# Minibinder design against a TraR/DksA family regulator

The site on this TraR/DksA family transcriptional regulator, from the Telluria group, poses a problem of mixed chemistry. It is almost entirely helical, and its leucines and alanines lie among arginines, glutamates and glutamines. A binder has to cover the nonpolar patches without stranding a charge away from water or a partner.

Target sequence: MNGLETQQWETLQERLRQDYAGLLAQLADETLHTAALRRPLPHETQASPSDNASQRSFEAQQMEAAAHTLQQLQSVRHALTKFAEASYGLCESCGDHIGYSRLNARPDARLCIDCQTRAELHGRPQPA

Starting binder, 65 residues: SEEEEEEEELERMYEELAKILEQLKSGQLSSELFKGDEELYKKAKEGYKKLIEAAKIFLEILKNN

This is the structural model for those sequences.
Amino acid sequence: MNGLETQQWETLQERLRQDYAGLLAQLADETLHTAALRRPLPHETQASPSDNASQRSFEAQQMEAAAHTLQQLQSVRHALTKFAEASYGLCESCGDHIGYSRLNARPDARLCIDCQTRAELHGRPQPA
Amino acid sequence: SEEEEEEEELERMYEELAKILEQLKSGQLSSELFKGDEELYKKAKEGYKKLIEAAKIFLEILKNN
């Protein structure tokens, strides 16, 4: 279906389901770790401005990891809904087959390689 | 200032977590996505529950700071 053999279709769906379940657990862990870092430090006089700045930088990195995991979760969920609609494997821009090789490497891909390349070129201005 | 930087970072963290929680409350988890694999659905459901609990803890800490 959509350029995929039945076995390829079923394998990709199962991989995405596993990814979704794993990303939920990962996001929960990242959110809890970020929350634990926000606990007030003991207010002793040995804390320095550089120590406080390092703590805030680390908190920001943890929050960025959680935000990235959320983006991955949403992308995987989107791919899973396409199985129910029988549209998985079709390029969202041109309707052509994305292809098994690309989907095997990136199961949540939305565009075929040609359309992906065009989208990247439109985001990069020509000289002048 | 150091206080303004800390407040801005706290607001960013609050906004990101509120966005995560809102996405999860909107019914991100559906049994239709796992049709035919009830064991994986139960695992995903447990992860979802843990995430909601973690998000609530984080929001409580932010409000008390």

All structures and binding effects described here are computed, not measured. The starting binder has no reliably predicted position on the target. Each variant is made from, and compared with, the best design so far, called the baseline.

1. Provided Q28M and N65Q are present, the binder's predicted hold on the target stays about the same. Both positions lie outside the binder's helices, one in the connecting loop and one at the C-terminus. The complex is uncertain before and after, so there are no contacts to interpret, and neither mutation is kept.

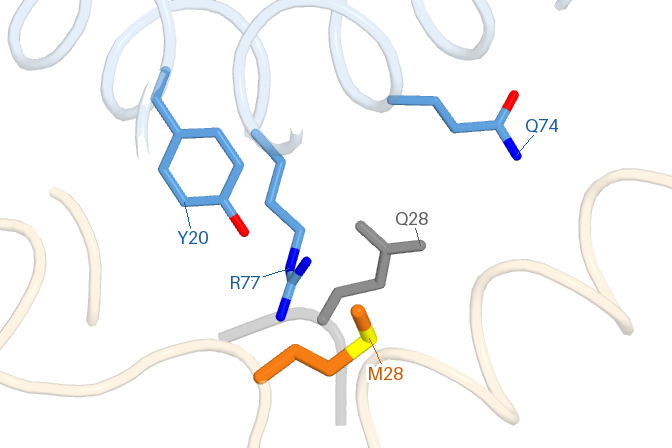
Q28M near target Y20, Q74 and R77, with the old side chain in gray, the new one in orange and target residues in blue. Each close-up shows one of several predicted models, with close polar atoms joined by dashes; the description keeps to bonds found in a majority of the models.

2. G47A likely favors complex formation. A well-defined complex now appears, with A47, in the binder's second helix, resting against target L24 and A25. Alanine supports a helix better than glycine does and adds a methyl group to a nonpolar patch, and either effect could explain the gain. This variant becomes the baseline.

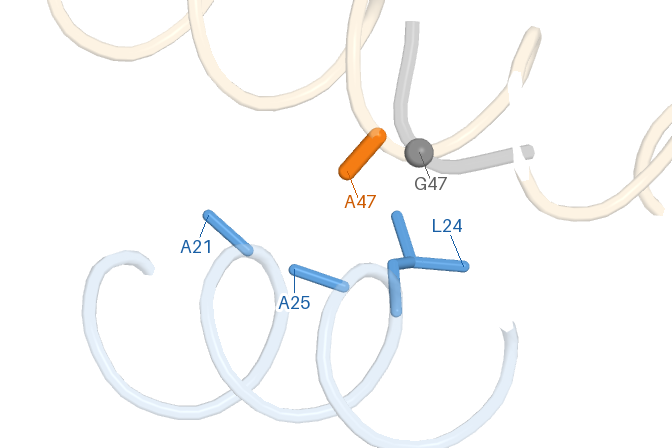
G47A with target A21, L24 and A25.

3. Against the target, the variant with L10F and L51K is predicted to perform far worse than the baseline. Binder L10, in the first helix, lies on target M63, and binder L51, in the second, lies on target L27 and A28. With an aromatic ring at one position and a charge at the other, the complex is no longer well defined. Lysine seems ill suited to that nonpolar patch, but the two effects cannot be separated.

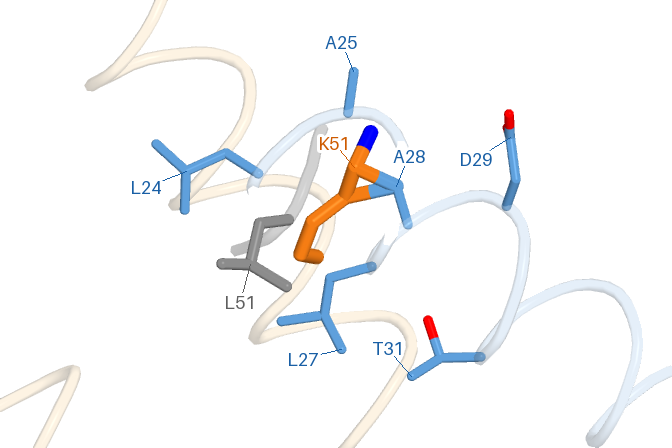
L51K with target L24, A25, L27, A28, D29 and T31.

4. Probably, E6D, E9F and G27T together leave the binder holding the target about as tightly as before. None of the three original first-helix residues has a lasting contact. D6 now forms a salt bridge with target R56 and T27 leans on target R77, while F9 finds no partner. Binder Q28 loses its hydrogen bond to target R77, which may offset the additions. The baseline stays.

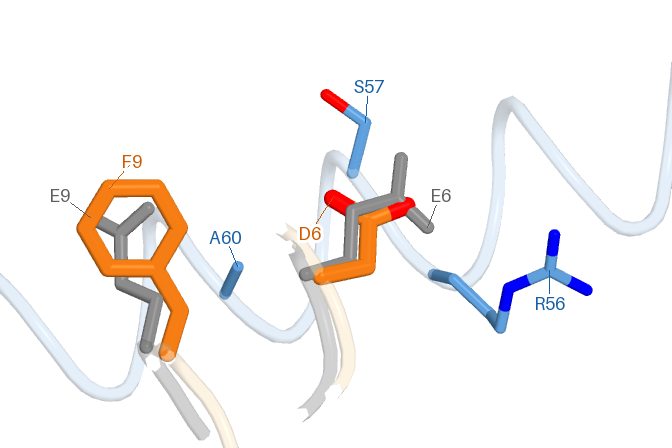
E9F and E6D with target R56, S57 and A60, the old binder overlaid on the new pose.

5. Grafting G27T alone onto the baseline greatly improves its predicted grip on the target. Neither glycine nor threonine makes a persistent contact from this spot at the end of the first helix, so the effect looks indirect, perhaps through a less flexible backbone. Along the helix, binder L10 moves from target M63 to E59, and binder M13 and Y14 reach target E64 and R38. Binder I20 and Q28 let go of target Q74 and R77, respectively. G27T is carried forward, and its showing here suggests that E6D and E9F jointly mask its benefit in variant 4.

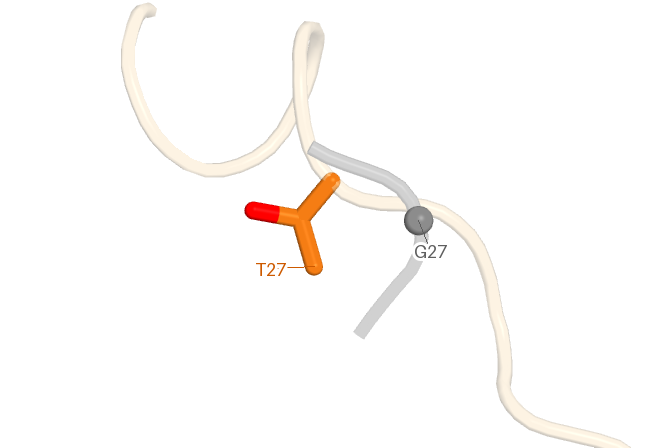
G27T, with the old binder overlaid on the new pose and no target residue near enough to draw.

6. Provided L51V is present, the binder's hold on the target is expected to loosen. Valine still touches target L27 and A28, but it is shorter and less favorable in a helix than leucine, so it may fill the patch less well. Contacts shift elsewhere too: binder L33 and Y48 leave target T81 and L24, while the first helix picks up target L70, L73 and R77. L51 is retained.

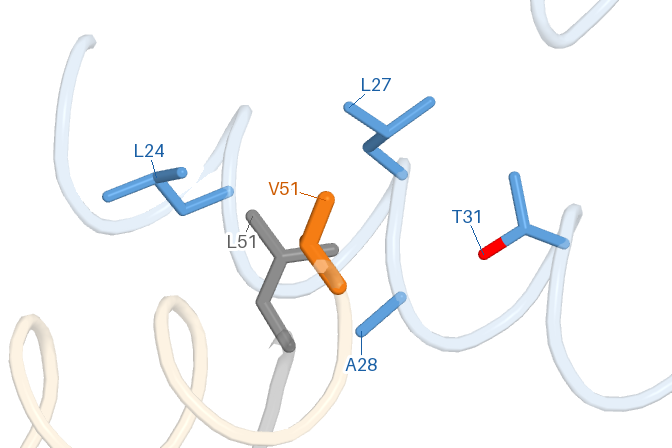
L51V with target L24, L27, A28 and T31.

7. E9F on its own likely disfavors complex formation. The glutamate has no regular partner, and the ring that replaces it only grazes target A60. The salt bridge to target R56 passes from binder E7 to E6, and binder L10 and M13 lose target E59 and E64. In this setting the ring seems to disturb its neighbors while burying little of itself, and it is not kept.

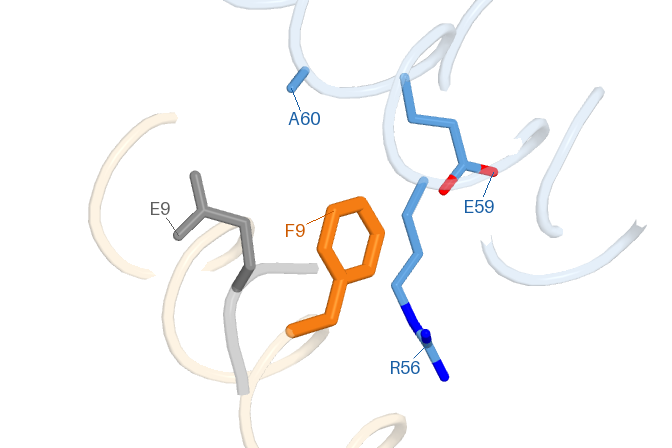
E9F with target R56, E59 and A60, the old binder overlaid on the new pose.

8. Against the target, the E11D variant performs on par with the baseline in the prediction. Either acid at this first-helix position forms a salt bridge with target R38, and binder E3 gains a contact with target R56. The long, flexible arginine can presumably reach the shorter aspartate too. The baseline keeps E11.

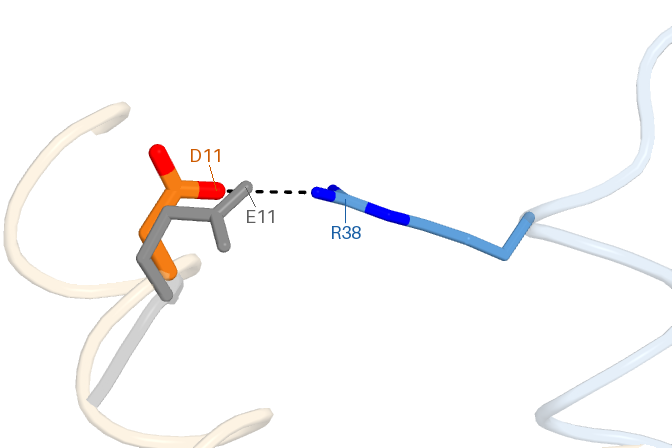
E11D with target R38.

9. Probably, L40Q, A44F and N65W leave the binder holding the target far less tightly. In the baseline's second helix, L40 lies against target R17 and Q18 and A44 against target A21, while the terminal N65 just brushes target R38 and P40. The variant has no dependable bound position. A more polar residue at 40 or crowding at 44 could be responsible, but no mutation can be singled out.

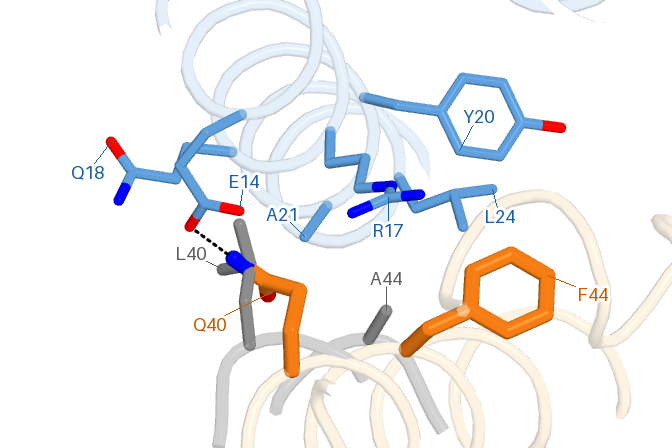
L40Q and A44F with target E14, R17, Q18, Y20, A21 and L24.

10. Grafting L40D, I57F and I61D onto the baseline loosens its predicted grip. All three are in the second helix. D40 keeps target R17 but loses Q18, and it brings a negative charge close to target E14. F57 extends the isoleucine's contact with target L32 to A35 and R39. D61 trades packing on target A35 and R38 for a salt bridge with R39. Charge repulsion and lost nonpolar contact plausibly outweigh the additions, and the set is dropped.

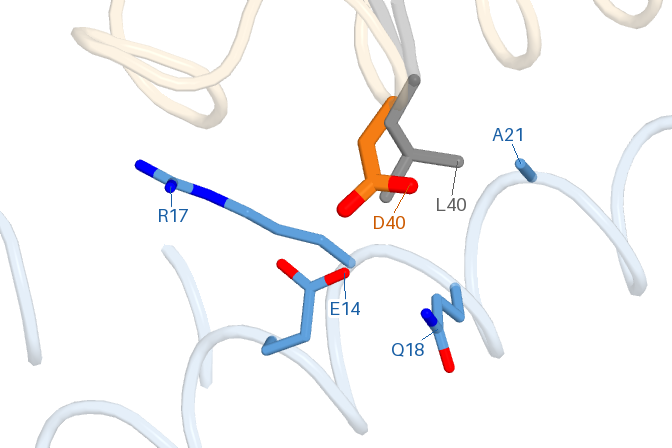
L40D with target E14, R17, Q18 and A21.

11. Provided E11D, F34L and A44L are present, the binder's modelled hold on the target loosens sharply, and the complex becomes uncertain. Since E11D is neutral alone, suspicion falls on the other two. F34L removes a loop ring that lies on target R17 and Y20, and A44L puts a larger side chain where alanine meets target A21. Either or both could be the cause.

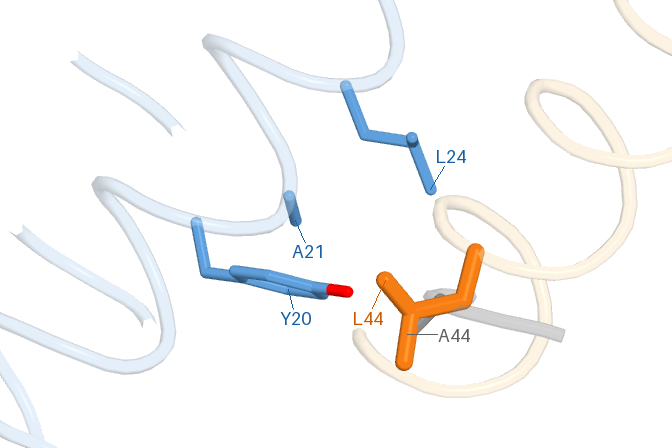
A44L with target Y20, A21 and L24.

12. The pair L10W and K50E likely disfavors complex formation by a wide margin. Binder L10 sits against target E59 and A60, whereas K50, in the second helix, only skims target A28. No reliable arrangement survives the change. As in variant 3, an aromatic residue at 10 accompanies the loss, which suggests limited room there, although the charge reversal at 50 may also contribute.

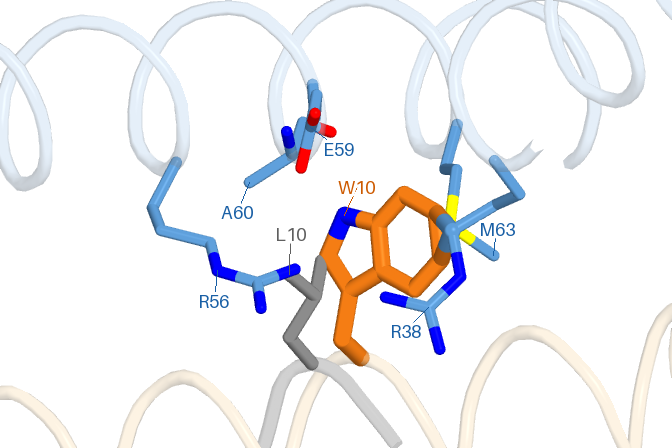
L10W with target R38, R56, E59, A60 and M63.

13. Against the target, the L21T variant is predicted to perform far worse than the baseline. This first-helix leucine has only a glancing contact with target T31, and threonine has none that lasts. Binder L10 leaves target E59, and binder Q28 gains a backbone hydrogen bond with target R77. These small changes do not explain so large a drop. L21 may instead support the binder's own fold.

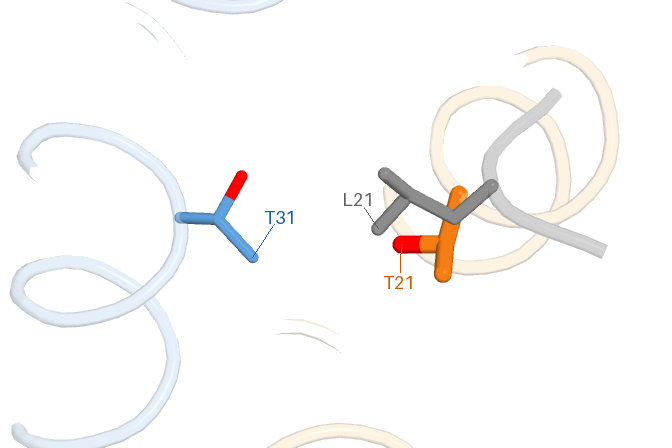
L21T with target T31.

14. Probably, F58Q leaves the binder much less tightly bound. From the second helix, the phenylalanine spans target T31, T34 and A35, whereas glutamine reaches only the last two. The first helix also suffers, with binder E7 losing its salt bridge to target R56 and binder L10 losing target E59 and A60. A broad ring appears to cover these methyl-bearing residues better than a polar amide does, and F58 stays.

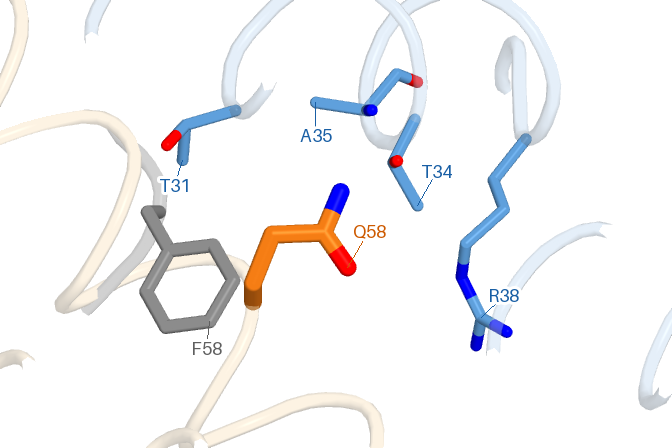
F58Q with target T31, T34, A35 and R38.

15. Grafting A44F alone onto the baseline weakens its computed grip. Alanine sits on target A21, but phenylalanine lies on target L24, and the binder shifts on the target. Binder E7 and L10 lose their partners, while binder E6 and M13 find target R38 and A66. The space opposite target A21 seems too tight for a large side chain, a reading that also fits variants 9 and 11. A44 is retained.

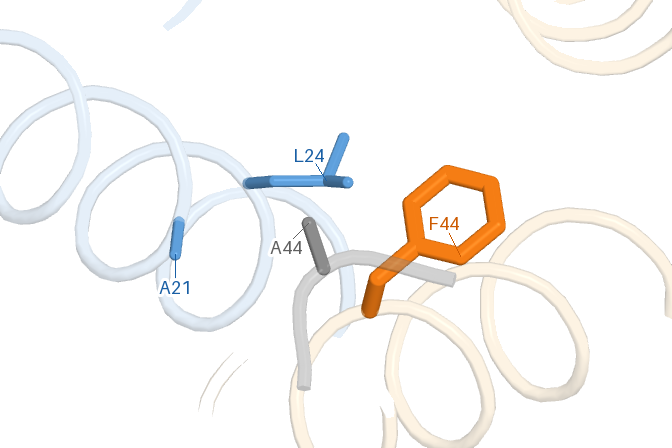
A44F with target A21 and L24.

16. Provided E9F, L24I and L29P are present, the binder's predicted hold on the target tightens greatly. F9 now lies on target R56 and E59. Binder position 24, in the first helix, goes from having no stable contact to touching target L27. In the loop, P29 keeps the leucine's contact with target Y20, adds target L24 and may stiffen the backbone. Binder E2 and E5 pair with target R56 and binder E6 with target R38, while binder E7 and L10 give up their earlier contacts. E9F is unfavorable alone, so the gain seems to need at least one of its companions. All three enter the baseline.

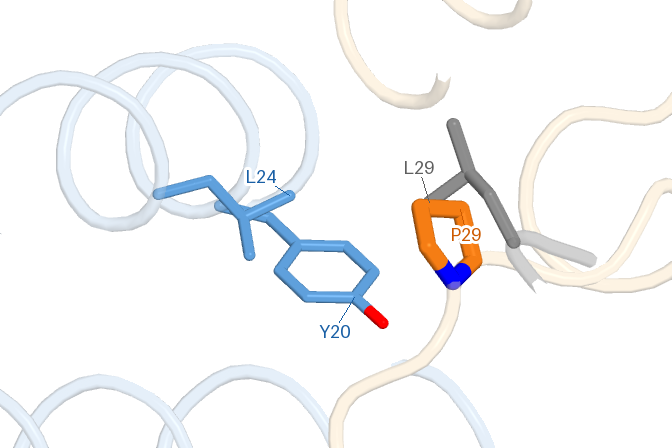
L29P with target Y20 and L24.

17. I20M with N65Q likely favors complex formation. In the first helix, isoleucine touches only target L70, while the longer methionine covers A66 as well. At the C-terminus, a marginal contact with target R38 becomes a hydrogen bond from glutamine to that residue's backbone. Binder I24 also gains target L70, and binder E16 leaves target M63. Extra reach may help at both positions, though neither mutation is tested alone. Both are carried forward.

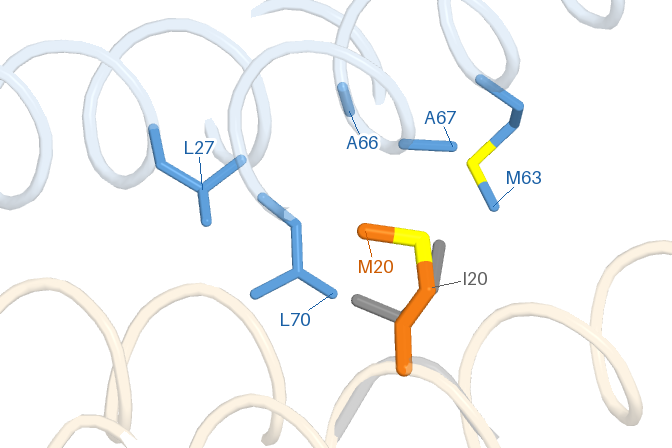
I20M with target L27, M63, A66, A67 and L70.

18. Against the target, the variant with E6L, F9M and Y48F is predicted to do worse than the baseline. L6 cannot replace the glutamate's salt bridges with target R38 and R56, and M9 keeps target R56 but loses E59. F48 lies on target L24 just as the tyrosine does. Binder E2 also loses its bridge to target R56, and binder L10 leaves target R38. Lost charge pairing is a plausible cause, though not an isolated one, and the baseline stands.

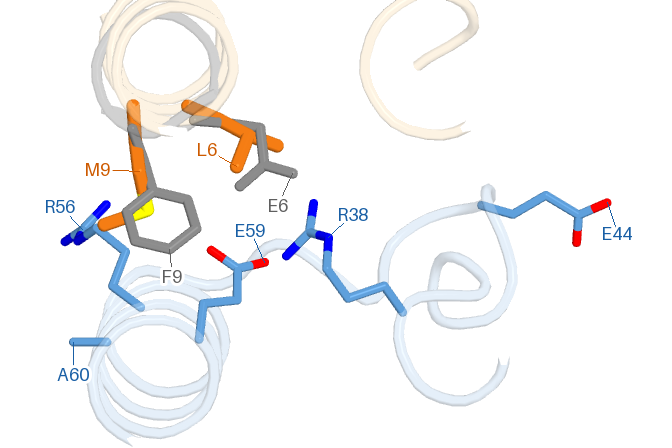
F9M and E6L with target R38, E44, R56, E59 and A60.

19. Probably, I24V leaves the binder holding the target just as tightly. Isoleucine touches target L27 and L70, and the shorter valine touches only L70. The contact with target L27 therefore looks dispensable, and the baseline keeps I24.

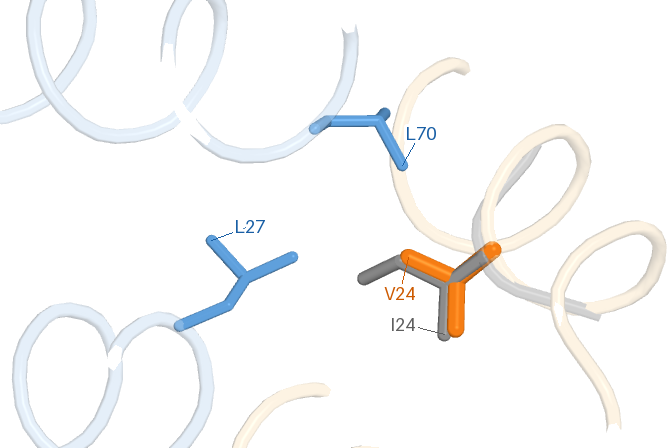
I24V with target L27 and L70.

The best design overall is variant 17, which carries E9F, I20M, L24I, G27T, L29P, G47A and N65Q. It has a confidently modelled interface and is predicted to bind far better than the starting binder.

Final binder: SEEEEEEEFLERMYEELAKMLEQIKSTQPSSELFKGDEELYKKAKEAYKKLIEAAKIFLEILKNQ

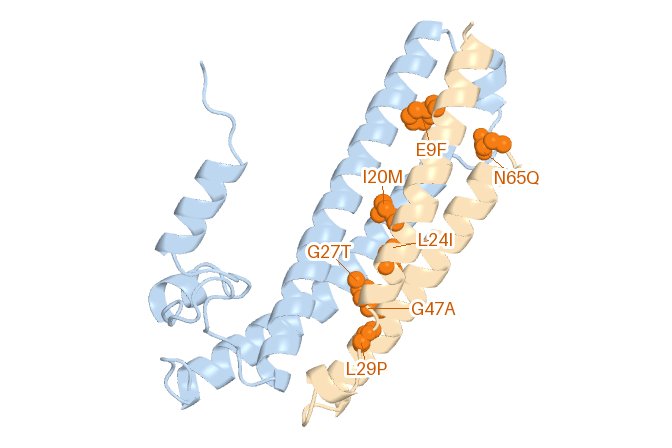
The final complex, with the target in pale blue, the binder in pale orange and side chains that differ from the start as orange spheres.

On this target, the predictions favor a second helix whose nonpolar side chains match the space available. That means alanine at binder positions 44 and 47, facing target A21, L24 and A25; leucine at 51, on target L27 and A28; and phenylalanine at 58, over target T31, T34 and A35. Binder L40 and I61 flank this strip, and Q65 hydrogen bonds to the backbone of target R38.

In the first helix, the favored design uses acids at 2 and 6 to meet target R56 and R38, and M13, L17 and M20 to cover target M63, A66 and L70. Position 24 accepts isoleucine or valine, while phenylalanine at 9 appears to depend on the surrounding sequence. Threonine is strongly preferred to glycine at 27. In the loop, P29, L33 and F34 gather around target Y20, supported by backbone hydrogen bonds to target R17, Y20 and R77.

The predictions argue most directly against bulk at binder position 44, valine at 51, glutamine at 58 and threonine at 21, even though L21 hardly meets the target. With less certainty, because these changes occur only in combination, they also discourage aromatic residues at 10, polar or charged residues at 40, 51 and 61, and removal of the ring at 34 or the acid at 6.